Engineer: This site on the KTSC domain-containing protein mixes charged side chains with aromatic rings, methionines and exposed backbone, so a binder has to accommodate polar and oily groups side by side.

The target sequence is: MIKSTRYCNLITEGRNTMDHEDRAAIQKIFVKGKARHEIRFAWYKNKNGKYYFQARPLDLTESDLLSVFASALKNEVFSPEFIRDLKNML

The starting nanobody is: QVQLVESGGGLVQAGGSLRLSCAASGFTFSTADMAWYRQAPGKEREWVAAIYSVRDFTRYADSVKGRFTISRDNAKNTVYLQMNSLKPEDTAVYYCNVDVDIDPDIIEPYWGQGTQVTVSA

Here is the predicted structure of the unmutated complex.
């Protein structure tokens, strides 16, 4: 557990490392009021060389996330190159 | 106490090669994603390459693709940047980078001191 707030526990995360602009993260959270884990897509804005968490991230269950990905794959949202590279990480 | 110490920079003729090293401590190296950046005089720091802990997946800036190779050795807590076919425009201070989440609301980038690479025509 990285941090606990009134709303959730932040369990673990992955972040991008590419440039000085903003940072994005995919986070595993435990939502206290719902008693379940959710996946958070978080955004951090650069301010004076540090990146600050932005309010109103997108939180969804893994089940909903899979449903979103299934639709995105069907509608070719992702490039073939992205799909190939993602497969190579798995 | 994140520490990153770059080494291996120097003066090299165009077309030559250098291998940079970044010795890391103060965090769990094997699960960290690591990157190299560079900064030429009068320019902003720019991303060069990244290596992800997952299957050591790598990404490169377009300007260095095919010439530079990032790699890691988890046993030595070290990231490498092999630079081949060097050009004068590669002249810069090269920095090793890791982002550590000390406060989940704030991501803090950590940088080494940098190592100078100078490529002469």

How do they meet?

Analyst: Every structure and outcome here is computed, and none comes from measurement. Numbering is sequential along each chain, without an antibody scheme. The binder's CDR3 loop lies along a target strand, with D105 and I107 making backbone hydrogen bonds to target F53 and Y51. Framework residues Y37 and W47 meet the target loop around M18, while CDR2 reaches target M89.

Engineer: What does V54D+P109F do to the strength of the complex?

Analyst: It is predicted to weaken it. In the parent, the best design so far, V54 grazes target M89 and P109 rests against target Y51. The variant has no reliable pose, so neither substitution can be singled out.

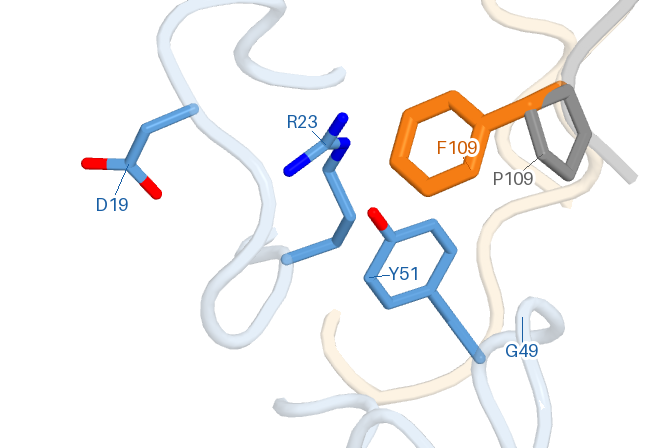
P109F overlaid on the parent's pose near target D19, R23, G49 and Y51, with the old side chain gray, the new one orange and target residues blue. Each close-up shows one of several predicted models, with close polar atoms joined by dashes; the text follows the consensus of the predictions, so the two can differ.

Engineer: Would D99R+D105G be expected to raise or lower binding?

Analyst: Lower it, most likely. The parent's D99 and D105 form salt bridges with target R23 and K3. No dependable pose emerges, but arginine could repel R23, and glycine could loosen the backbone pairing with target F53.

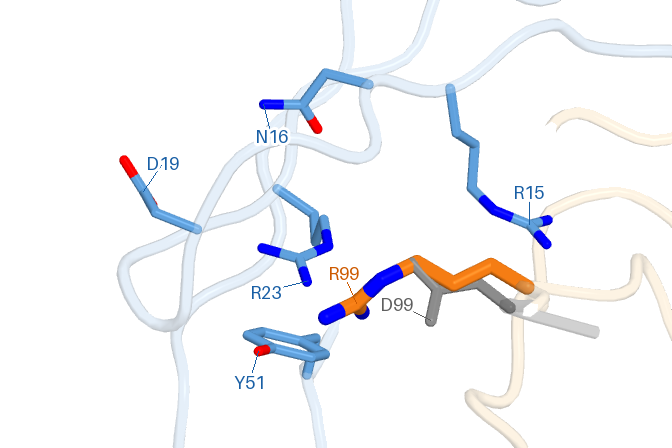
D99R overlaid on the parent's pose, near target R15, D19 and R23.

Engineer: Does the D105L design show enhanced affinity over the parent?

Analyst: Yes, greatly enhanced in the prediction, and it becomes the parent. Leucine gives up the salt bridge to target K3, keeps the backbone bond and packing with F53, and adds contact with T5. A nonpolar side chain plausibly suits that ring and threonine's methyl group better than a carboxylate, which is costly to strip of water.

Nearby, binder I102 gains contact with target L10, and binder P104 with T5. Binder D101 trades its salt bridge with target R15 for a backbone hydrogen bond and escapes the like charge of target E13.

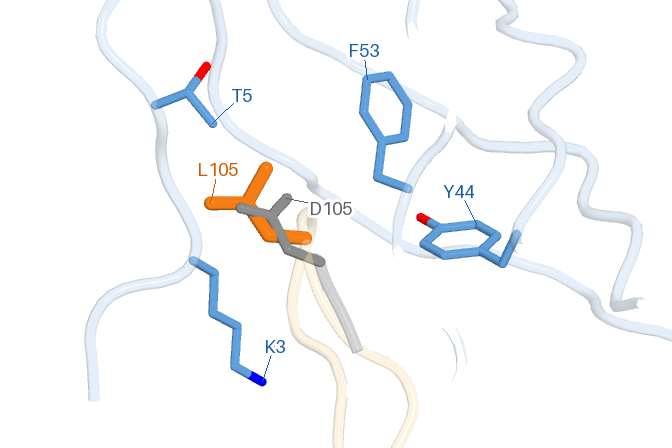
D105L among target K3, T5, Y44 and F53.

Engineer: With D103S, is binding tightened or loosened?

Analyst: Loosened, by the look of the model. Aspartate only brushes target L10 and Y44, and serine only brushes I2 and K3. However, the new contacts of binder D101, I102 and P104 disappear, suggesting that D103 helps shape the loop.

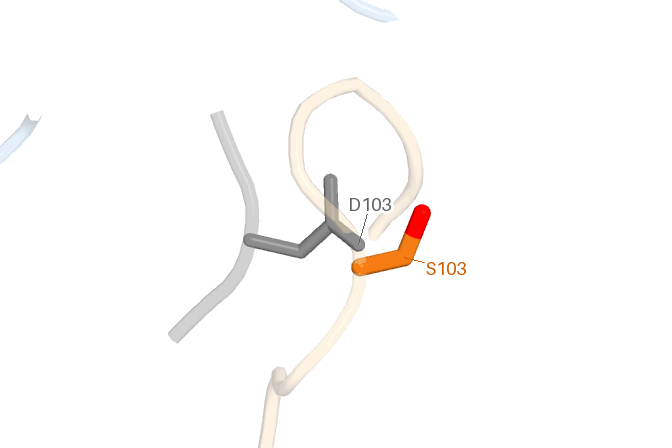
D103S, with no target residue close enough to be drawn.

Engineer: How does Y52D+D101Y alter the way the binder recognises the target?

Analyst: Predicted recognition worsens. Binder Y52 hydrogen-bonds to the backbone of target T17, whereas aspartate finds no lasting partner. Y101 replaces the backbone bond to target R15 with broad packing and hydrogen bonds to target E13 and Y44. The pose shifts, and binder W47 and R55 lose their packing against target M18 and M89. Those losses may outweigh the gains.

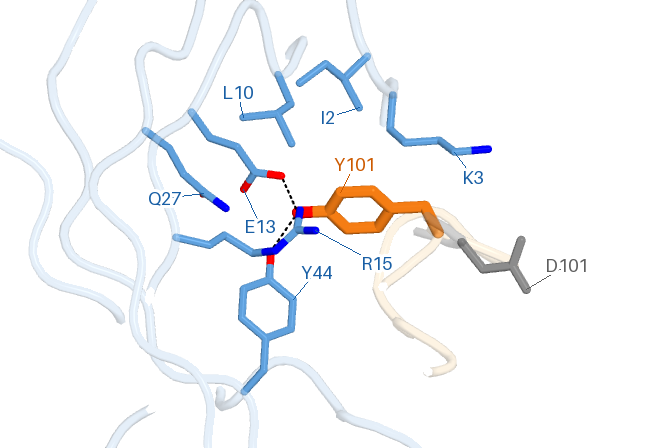
D101Y near target K3, L10, E13 and Y44, with the parent overlaid on the new pose.

Engineer: What does V100L do to the strength of the complex?

Analyst: It weakens it, as modelled. Both side chains merely skim target R15. Binder D101 gains salt bridges to target K3 and R15, but loses its backbone bond and approaches target E13, while binder I102 leaves target L10. The extra bulk may rearrange the loop.

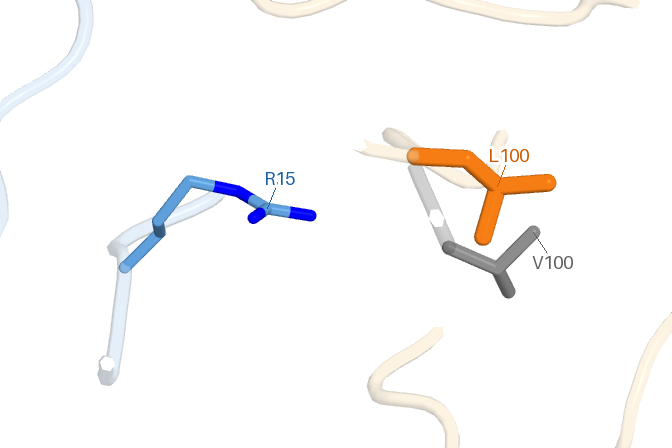
V100L beside target R15.

Engineer: Should F57M+I102Y raise or lower binding relative to the parent?

Analyst: It is expected to lower it sharply. Binder F57 lies against target M89, and I102 against target L10. Methionine removes a flat ring and tyrosine might crowd the loop, but without a trustworthy pose the cause stays open.

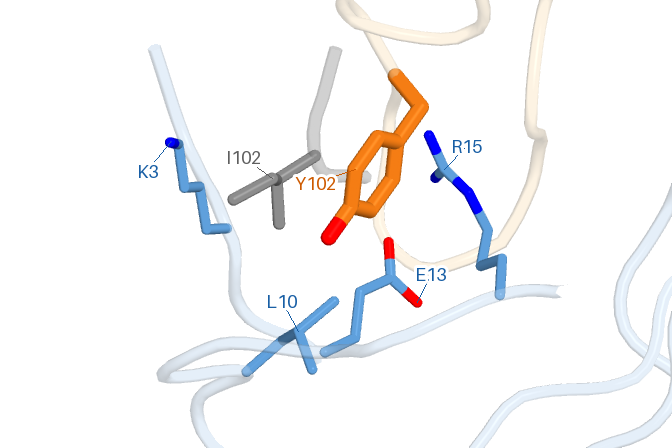
I102Y overlaid on the parent's pose, near target K3, L10, E13 and R15.

Engineer: Does P109T enhance affinity?

Analyst: No, predicted affinity is greatly diminished. Proline sits against target G49 and Y51, and the threonine design cannot be placed with confidence. Proline's ring may both fit that surface and restrain the end of CDR3, which would also be consistent with the earlier design containing P109F.

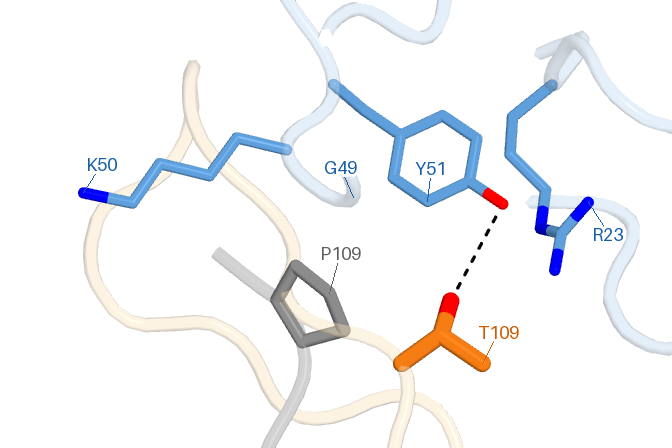
P109T near target R23, G49, K50 and Y51.

Engineer: Is binding tightened or loosened by D103N+P104Y?

Analyst: Much loosened, according to the prediction. N103 has no persistent contact. Y104 retains proline's contacts with target K3, T5, L10 and Y44 and adds F53. Yet binder D101 again swaps its backbone bond for a salt bridge to target R15, close to E13, and binder I102 loses target L10. Either substitution could disturb the loop's shape.

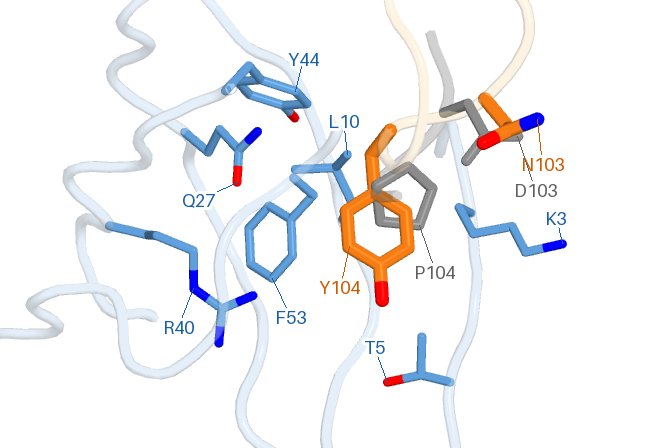
D103N+P104Y near target K3, T5, L10, Y44 and F53.

Engineer: How does V54M+R59L change recognition?

Analyst: It worsens in the model. Position 54 still grazes target M89, and leucine lies against target M18 as arginine does. The contacts do not explain the decline.

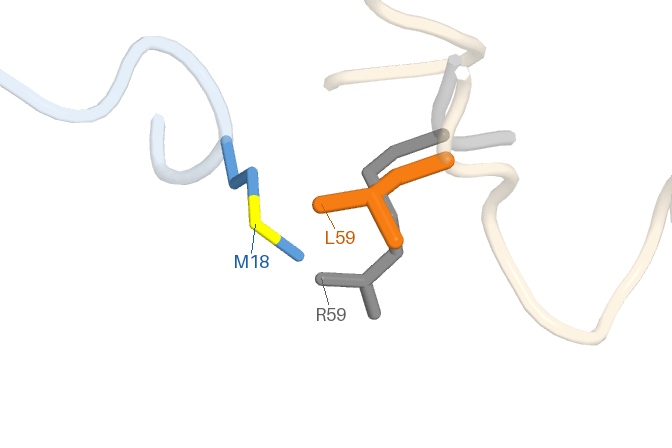
R59L beside target M18.

Engineer: What does D99E+E108W do to the strength of the complex?

Analyst: It is predicted to strengthen it, so both substitutions join D105L in the parent. E99 keeps the backbone bond to target R15 and the salt bridge to R23. W108 loses the salt bridge to target K50 but still lies against it. Glutamate's longer reach may suit R23, and an indole can cover lysine's hydrocarbon stem, but their contributions cannot be separated.

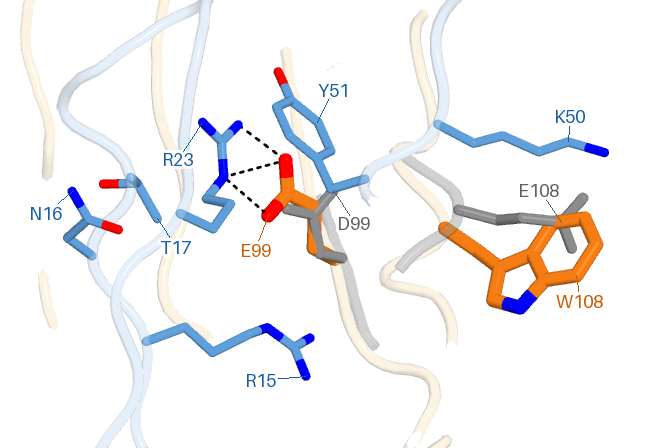
D99E+E108W with target R15, R23, K50 and Y51.

Engineer: Relative to this parent, would D101L raise or lower binding?

Analyst: Lower it substantially, the prediction says. Leucine exchanges the backbone bond to target R15 for packing against L10 and Y44. Contacts also change farther away, where binder Y37 loses hydrogen bonds to target T17 and R23. The new packing may come at the cost of how the framework sits.

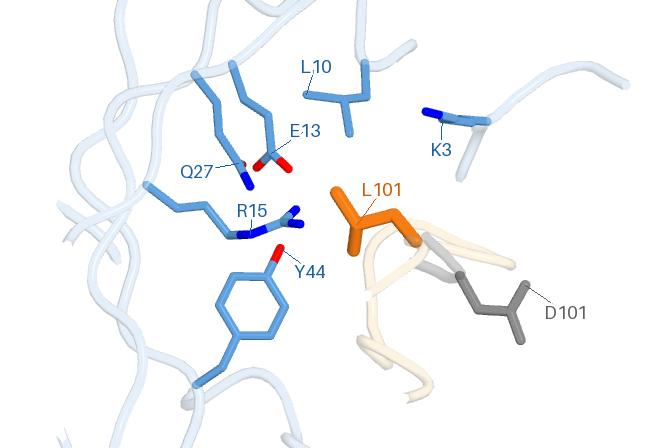
D101L near target L10, E13, R15 and Y44, with the parent overlaid on the new pose.

Engineer: Does the binder show enhanced affinity with Y52H?

Analyst: No, computed affinity is far lower. Histidine loses tyrosine's bond to the target T17 backbone and only brushes M18. Binder Y37 loses its T17 bond too, and I106 leaves target K50. The shorter side chain probably cannot reach where tyrosine's hydroxyl does.

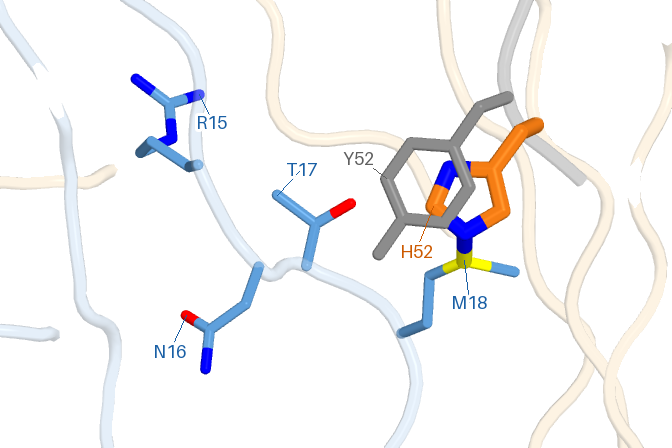
Binder Y52H beside target R15, N16, T17 and M18.

Engineer: With D103S on the current parent, is binding tightened or loosened?

Analyst: Markedly loosened, as modelled. Aspartate's glancing contacts with target K3, L10, E13 and Y44 vanish. Binder D101 again trades its backbone bond to target R15 for a salt bridge, and I102 loses target L10. The repetition supports a structural role for D103.

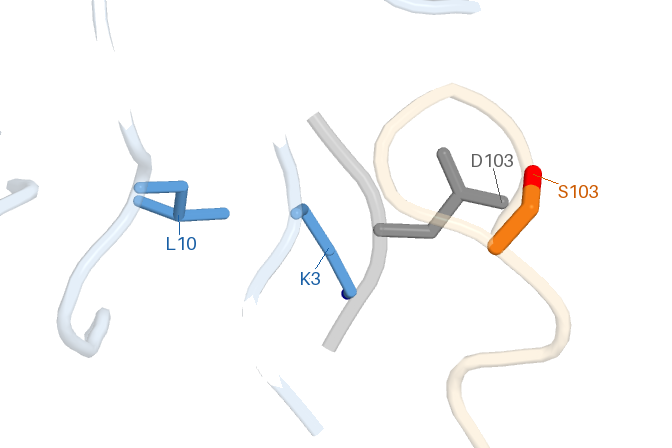
D103S near target K3 and L10.

Engineer: How does D33W alter recognition?

Analyst: Predicted recognition becomes much worse. D33, in the binder's CDR1, has no stable target contact, and the tryptophan design has no credible pose. A large ring might not fit there, though the contacts cannot show that.

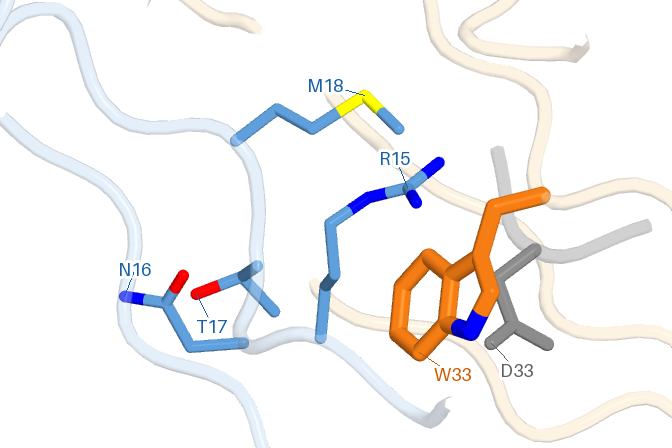
D33W near target R15, N16, T17 and M18.

Engineer: What does D101L+D103S do to the strength of the complex?

Analyst: It is expected to weaken it, so the parent stays. L101 again reaches target L10 and Y44 in place of the R15 bond, and S103 just skims target K3. Binder Y37 loses its bonds to target T17 and R23, as with D101L alone, which suggests a similar disturbance.

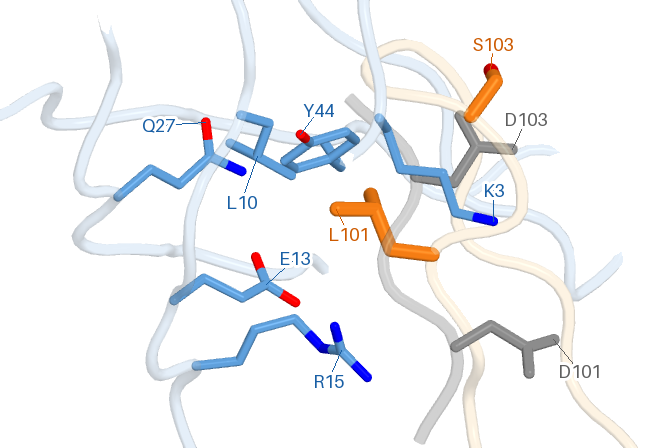
D101L+D103S near target K3, L10, R15 and Y44.

Engineer: Which design comes out best overall?

Analyst: D99E+D105L+E108W, which is predicted to bind far better than the start, with moderate confidence in its modelled interface.

Its sequence is: QVQLVESGGGLVQAGGSLRLSCAASGFTFSTADMAWYRQAPGKEREWVAAIYSVRDFTRYADSVKGRFTISRDNAKNTVYLQMNSLKPEDTAVYYCNVEVDIDPLIIWPYWGQGTQVTVSA

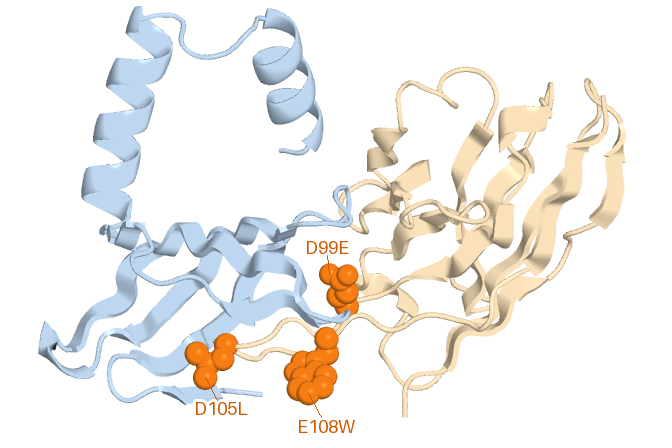
The whole final complex, with the target pale blue, the binder pale orange and side chains that differ from the start as orange spheres.

Engineer: What does this target want from a binder?

Analyst: The predictions favor a CDR3 that pairs its backbone with target Y51 and F53 and covers the neighbouring surface with nonpolar side chains, here L105 and I107. Leucine at 105 is the clearest single gain. They also favor an acid at binder 99 facing target R23 and tryptophan at 108 against target K50, though E99 and W108 are supported only as a pair.

The preferred loop keeps D101, I102, D103, P104 and P109, with D101's backbone bonded to target R15 and I102 against target L10. Outside CDR3, binder Y37 and Y52 offer hydrogen bonds to the target T17 backbone, while W47 and F57 cover target M18 and M89.

The models argue against extra bulk at binder 33 or 100, leucine at 101, a shorter side chain at 52, and replacing D103 or P109. Added salt bridges or packing do not appear to pay when the existing hydrogen bonds are lost in exchange.